# Fitting a nanobody to a helical Pseudomonas protein

The surface this nanobody covers, on a DUF3077 domain-containing protein from Pseudomonas, consists of two helices and the loop between them. It offers a tryptophan, several aliphatic side chains and a scattering of charged groups.

Target sequence: MATTSQANALSDARVEISRIADSLSEQILDQQIAYAAGYIRCAQDHMLITVDHWKALTDEIEAENHSWRSRHAGQPK

Starting nanobody: DVQLVESGGGLVQPGGSLRLSCAASGFTFSSYIMGWFRQAPGKEREFIGAISSSGIITFYAISEKGRFTISRDNSKNTLYLQMNSLRPEDTAVYYCAKLRSSSGSIRESVDYWGQGTLVTVSS

Predicted complex (target, then binder):
Amino acid sequence: MATTSQANALSDARVEISRIADSLSEQILDQQIAYAAGYIRCAQDHMLITVDHWKALTDEIEAENHSWRSRHAGQPK
Amino acid sequence: DVQLVESGGGLVQPGGSLRLSCAASGFTFSSYIMGWFRQAPGKEREFIGAISSSGIITFYAISEKGRFTISRDNSKNTLYLQMNSLRPEDTAVYYCAKLRSSSGSIRESVDYWGQGTLVTVSS
Repeated sequence: MATTSQANALSDARVEISRIADSLSEQILDQQIAYAAGYIRCAQDHMLITVDHWKALTDEIEAENHSWRSRHAGQPK
Repeated sequence: DVQLVESGGGLVQPGGSLRLSCAASGFTFSSYIMGWFRQAPGKEREFIGAISSSGIITFYAISEKGRFTISRDNSKNTLYLQMNSLRPEDTAVYYCAKLRSSSGSIRESVDYWGQGTLVTVSS
């Protein structure tokens, strides 16, 4: 079901998602999540992703957020 | 037990607005993607839209044409659907849905359904 343009949109969204893990603070984490969400919103508004793609990308963001918070909970830097 | 209880349905004139609520209990509401579906008489249940656990990421079916807004209040365990510019073809039973975290199609991701609330749009 993925076209070349759709594959590019998915790849670009996933680049933004991959940057979540590198966030240096909770503020930057929230900002990077918002950037990834904005990318997904733009892609869906242009019909570049399906609802199933949206669900997969959203699950990935939620997983990255959870992972980041687990790694930084109660641990010194 | 998971429970999803929709409310706010009723009779409304074309062009009107309604706000539906879905009260959730029996699970950690703030951890799950939630969705809205509807079913008109004699039709298959139709996906309307979904919202991420934090509420930041949303998706809307094209058929809504920007008339519907999904939101949630995790402190109240409540999901909302604001419907504007209602038309007779919006007449349906509206269902809240809890989506599981596993991959798959949006419909296959539905873990639990609400009981539904009837919206009737008629002059």

All structures and binding changes here come from computer prediction, not measurement. Residues are numbered sequentially along each chain, without an antibody numbering scheme.

At the start, the binder's CDR2 loop lies across target Trp54, while CDR3 meets target Val51, Asp52 and Lys55. Each variant is built from and compared with the best design so far, called the reference.

## The loop margins

What happens with arginine in place of binder Ser54, leucine in place of Thr58 and tryptophan in place of Ser101?

Result: A large predicted loss, with no reliable binding pose. Both serines only graze the target, while binder Thr58 makes backbone hydrogen bonds to target Gln44 and Trp54. Added bulk may be responsible, but no single replacement can be blamed.

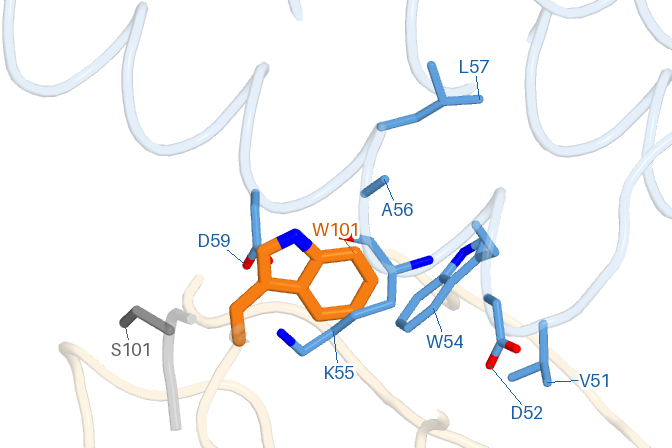
Tryptophan (orange) in place of binder Ser101 (gray), overlaid on the reference pose, with target residues including Lys55 and Asp59 in blue. Throughout, dashed lines are the polar contacts of just the one model drawn; a bond that most other predictions lack is treated as absent in the text.

How does valine fare in place of binder Ile56?

Result: Computed binding is essentially unchanged, and the reference stays. Either side chain merely brushes target Ala37, so the extra carbon seems to contribute little.

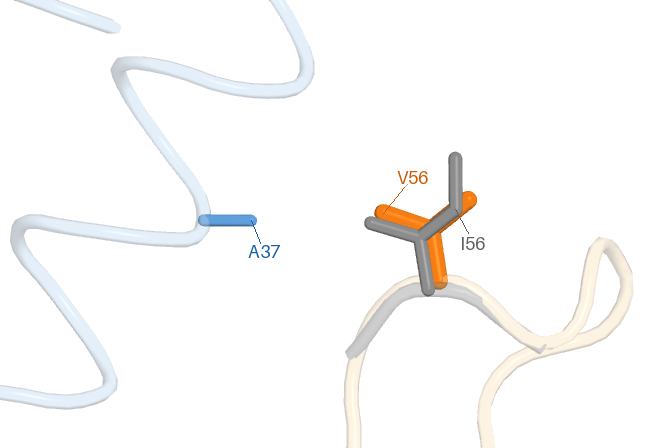
Valine in place of binder Ile56, beside target Ala37.

## Around target Trp54 and Asp52

What does threonine do in place of binder Ile57?

Result: It is predicted to improve binding and is carried forward. Threonine keeps contact with target Ala37 and Trp54, gives up Ile61, and hydrogen-bonds to target Thr58, which isoleucine only leans against. Pairing these polar residues may help, although hydrogen bonds also shift elsewhere: binder Ser54 and Tyr60 gain them, while Ser53 and Arg100 lose backbone ones.

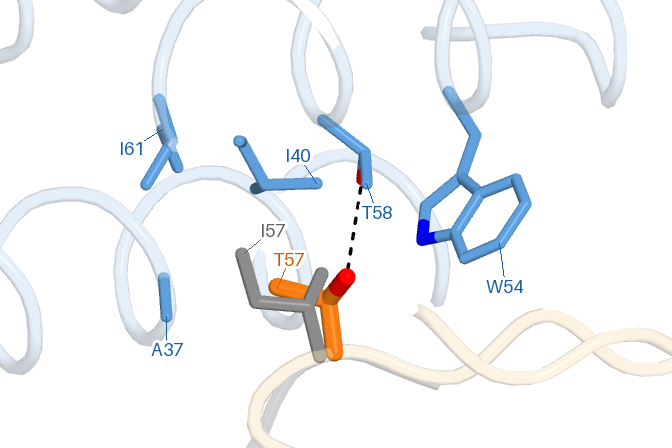
Threonine in place of binder Ile57, among target Ala37, Trp54, Thr58 and Ile61.

What about threonine in place of binder Ser105?

Result: The variant scores level with the reference and is set aside. Threonine, with its added methyl group, sits more closely against target Asp52, but brings no clear predicted benefit.

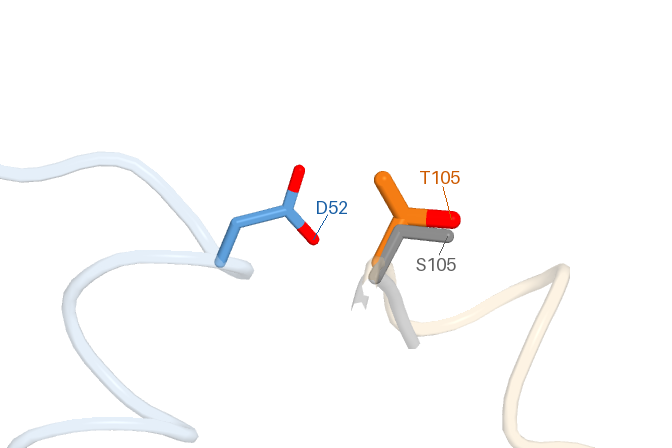
Threonine in place of binder Ser105, beside target Asp52.

How does the design respond to tryptophan in place of binder Ile51?

Result: Computed binding goes down sharply. Isoleucine has only a glancing contact with target Trp54, and the variant cannot be placed with confidence. The large indole ring may distort the base of CDR2.

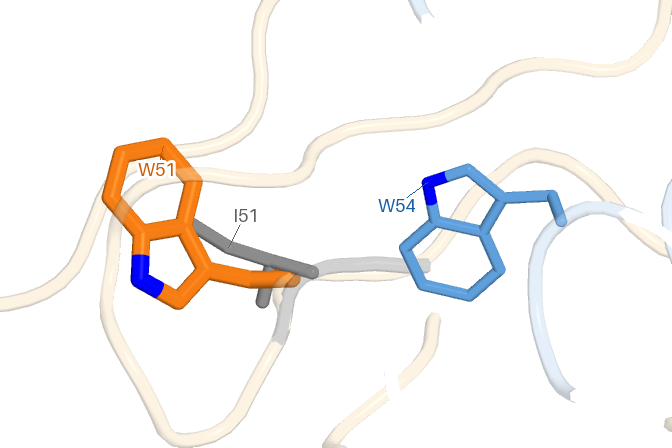
Tryptophan in place of binder Ile51, overlaid on the reference pose near target Trp54.

## CDR2 and CDR3 across the helices

What follows from valine in place of binder Ile56, leucine in place of Thr57 and aspartate in place of Ser103?

Result: This variant outperforms the reference in silico, and all three replacements are kept. Leucine trades the hydrogen bond to target Thr58 for contact with target Ile40 and Ile61, while retaining Ala37 and Trp54. Binder Val56 loosens its contact with the target, Asp103 has no lasting partner, and the hydrogen bonds elsewhere revert to their starting pattern. Better filling of a hydrophobic patch is a plausible cause, though this variant does not isolate it.

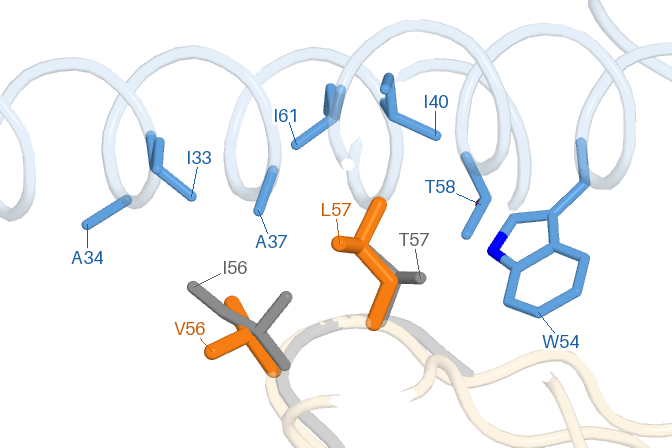
Leucine and valine in place of binder Thr57 and Ile56, with target Ala37, Ile40, Trp54 and Ile61.

What about threonine in place of binder Ser52, valine in place of Leu57 and glycine in place of Ser102?

Result: The combination scores far below the reference and yields no dependable pose. Valine may be too short to reach target Ile40, glycine could loosen the backbone that bonds to target Lys55, and threonine might crowd the space near target Trp54. These possibilities cannot be separated.

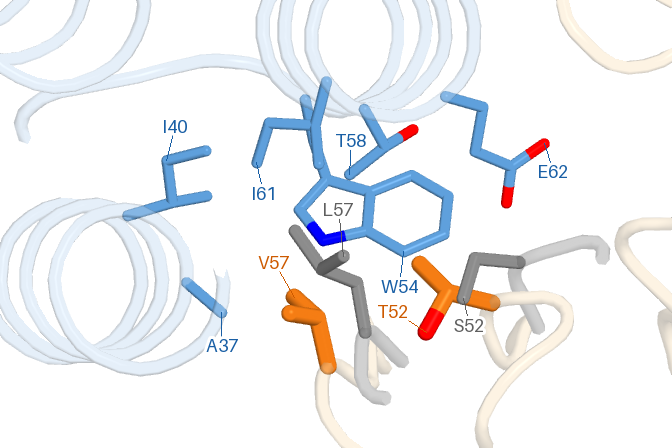
Valine and threonine in place of binder Leu57 and Ser52, with target Ile40, Trp54 and Glu62.

How does tyrosine perform in place of binder Ile106?

Result: It is predicted to impair binding severely. Isoleucine rests against target Val51 and Lys55 and makes a backbone hydrogen bond to Asp52. No convincing complex emerges with tyrosine, whose ring may be too large for this arrangement.

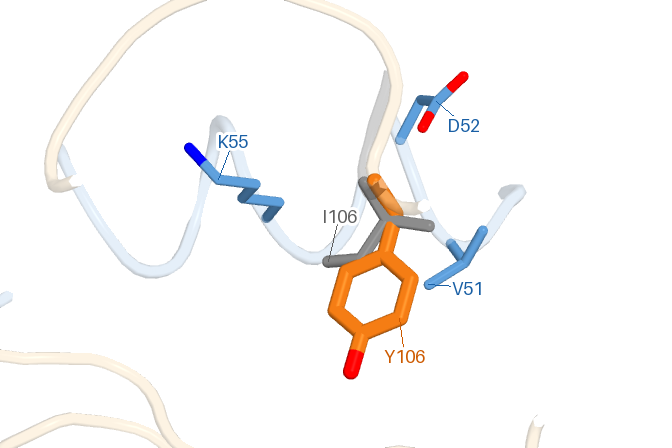
Tyrosine in place of binder Ile106, with target Val51, Asp52 and Lys55.

## The flanks of CDR2

What does tyrosine do in place of binder Ile51?

Result: Computed binding goes down. Tyrosine skims target Trp54 just as isoleucine does, and binder Leu57 gains contact with target Thr58, so the contacts do not explain the loss. Both aromatic replacements at this position may strain the nanobody's own packing.

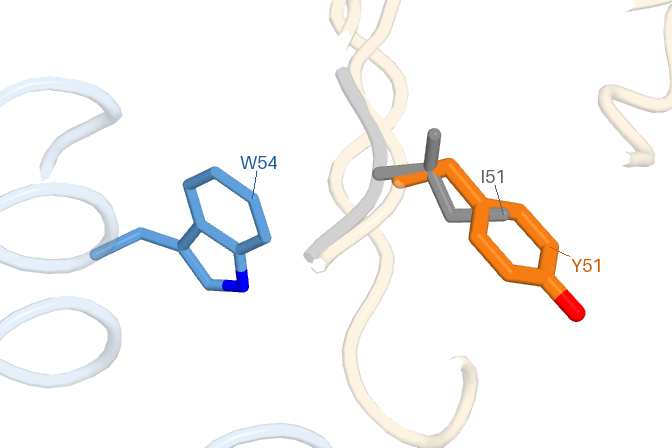
Tyrosine in place of binder Ile51, near target Trp54.

What is the effect of proline in place of binder Phe59?

Result: A large predicted loss. Phenylalanine spreads across target Gln44, Thr50, Val51 and Trp54, whereas the variant has no trustworthy pose. Proline removes that aromatic surface and may also disturb the backbone hydrogen bonds of neighboring binder Thr58.

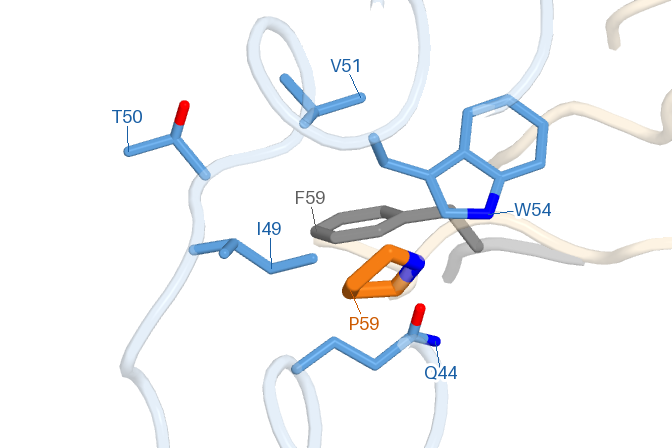
Proline in place of binder Phe59, overlaid on the reference pose with target Gln44, Thr50, Val51 and Trp54.

## Target Asp52 and the patch between the helices

How does threonine in place of binder Ser105 fare in the current reference?

Result: This time it is a predicted gain, and the variant becomes the reference. Threonine again turns a faint contact with target Asp52 into a snug one. Because the same local change was neutral earlier, the surrounding sequence may matter, but the contacts do not show how.

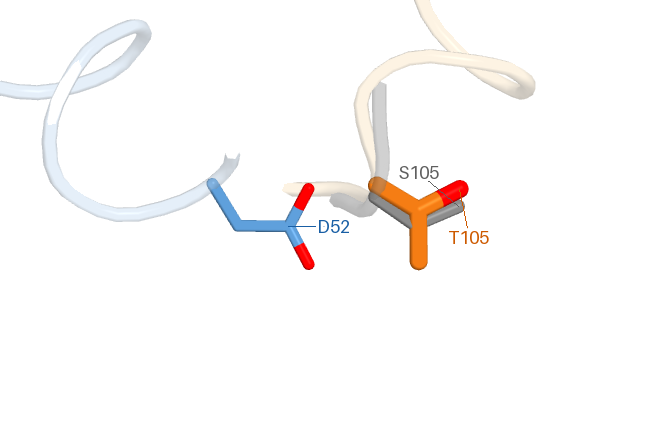
Threonine in place of binder Ser105, next to target Asp52.

What happens with isoleucine, the starting residue, in place of binder Leu57?

Result: The variant scores far below the reference. Isoleucine retains target Ala37, Trp54 and Ile61, but contacts target Thr58 instead of Ile40. The two side chains are isomers, which points to shape: leucine branches farther from the backbone and seems to fit this patch better.

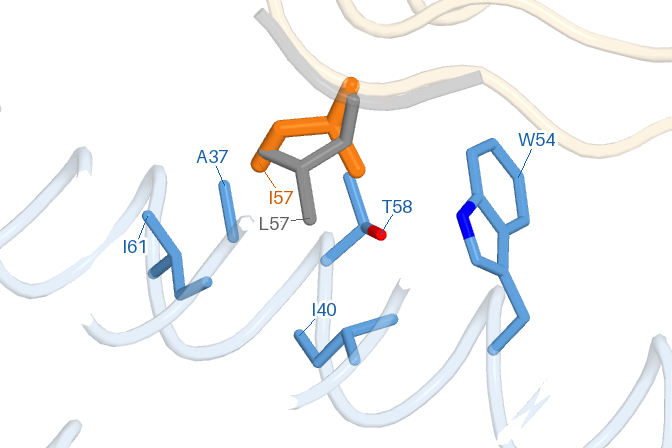
Isoleucine in place of binder Leu57, among target Ala37, Ile40, Trp54, Thr58 and Ile61.

What about threonine in place of binder Ile106?

Result: It underperforms badly in silico, leaving the pose uncertain. Threonine is branched like isoleucine but offers less nonpolar surface to target Val51 and the stem of Lys55. Together with the tyrosine variant, this suggests that both size and hydrophobicity matter here.

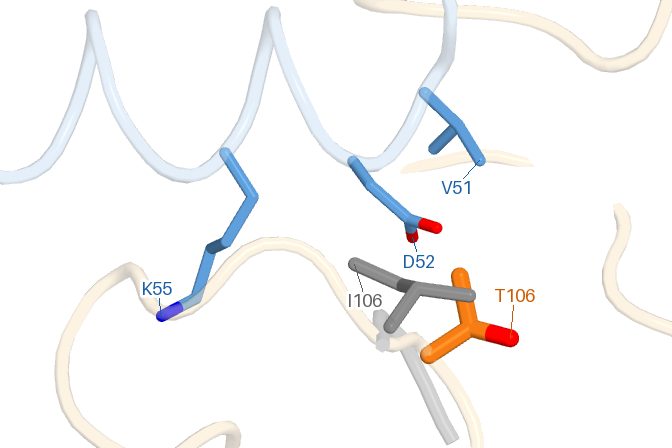
Threonine in place of binder Ile106, overlaid on the reference pose with target Val51, Asp52 and Lys55.

## From target Ala37 to Asp59

What comes of glycine in place of binder Val56, asparagine in place of Thr105 and alanine in place of Ser109?

Result: Computed binding goes down steeply. Glycine loses a light touch on target Ala34, and asparagine only grazes target Asp52. Alanine settles against target Lys55, but binder Ile33 loses its contact with that lysine. Looser packing or a more flexible CDR2 could contribute, with each replacement's share unknown.

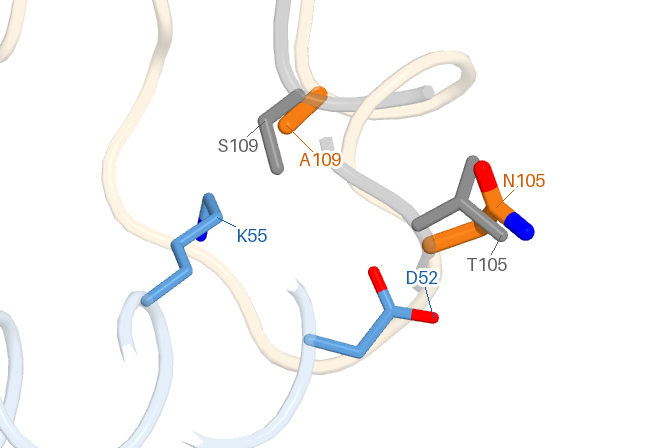
Asparagine and alanine in place of binder Thr105 and Ser109, with target Asp52 and Lys55.

How does histidine fare in place of binder Leu57?

Result: It is predicted to impair binding greatly, and no reliable pose is found. A flat, polar ring probably suits target Ala37, Ile40, Trp54 and Ile61 poorly. Polarity alone is an unlikely explanation, since the smaller threonine scored above isoleucine here.

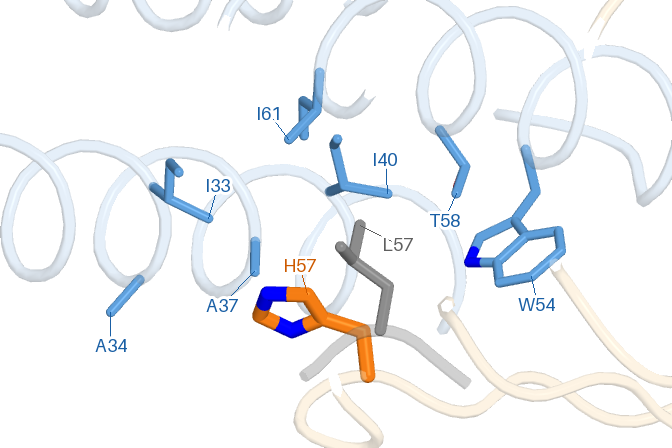
Histidine in place of binder Leu57, overlaid on the reference pose with target Ala37, Ile40, Trp54 and Ile61.

What does asparagine do in place of binder Ser101?

Result: The variant scores below the reference. Both residues make only marginal contact with target Lys55 and Asp59, leaving the loss unexplained.

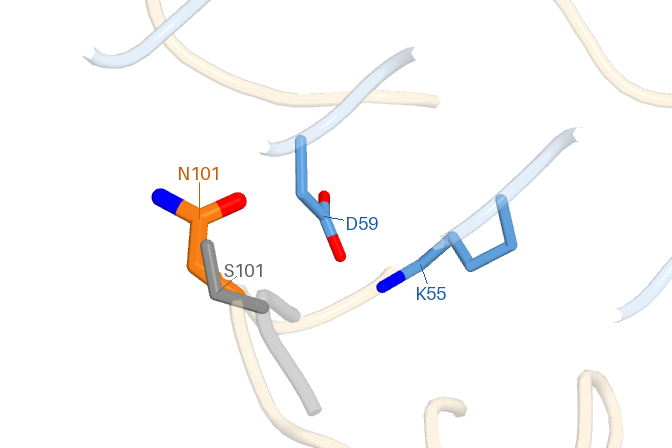
Asparagine in place of binder Ser101, near target Lys55 and Asp59.

## The whole interface

The best design has valine in place of Ile56, leucine in place of Ile57, aspartate in place of Ser103 and threonine in place of Ser105. It scores far above the starting nanobody in silico, and its interface is predicted with moderate confidence.

Final nanobody: DVQLVESGGGLVQPGGSLRLSCAASGFTFSSYIMGWFRQAPGKEREFIGAISSSGVLTFYAISEKGRFTISRDNSKNTLYLQMNSLRPEDTAVYYCAKLRSSDGTIRESVDYWGQGTLVTVSS

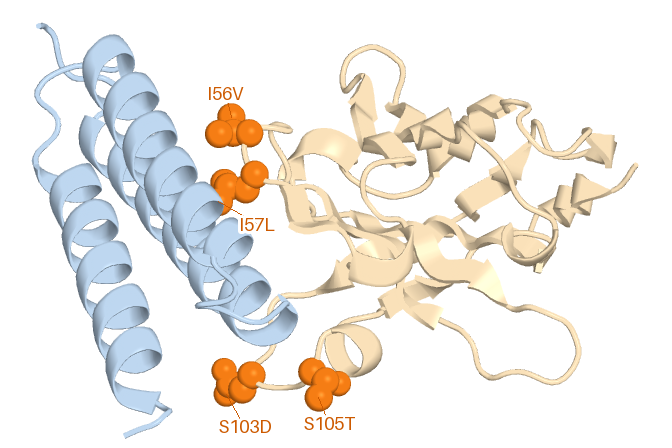
The final complex, with the target pale blue, the binder pale orange and the side chains that differ from the start as orange spheres.

The predictions favor a binder that surrounds target Trp54 with well-fitted nonpolar side chains. At binder position 57 they prefer leucine, which reaches target Ile40. They also favor keeping the binder's aromatic Phe59 and aliphatic Ile106, both against target Val51. Threonine at binder position 105 can help beside target Asp52, depending on the surrounding sequence.

Hydrogen bonds frame this core in the model: binder Ser53 to target Glu62, binder Thr58 to target Gln44 and Trp54, and binder Arg100 to target Lys55. None of these residues is tested alone.

On the binder, the predictions argue against large aromatics at position 51, isoleucine or histidine at 57, proline at 59, asparagine at 101, and tyrosine or threonine at 106.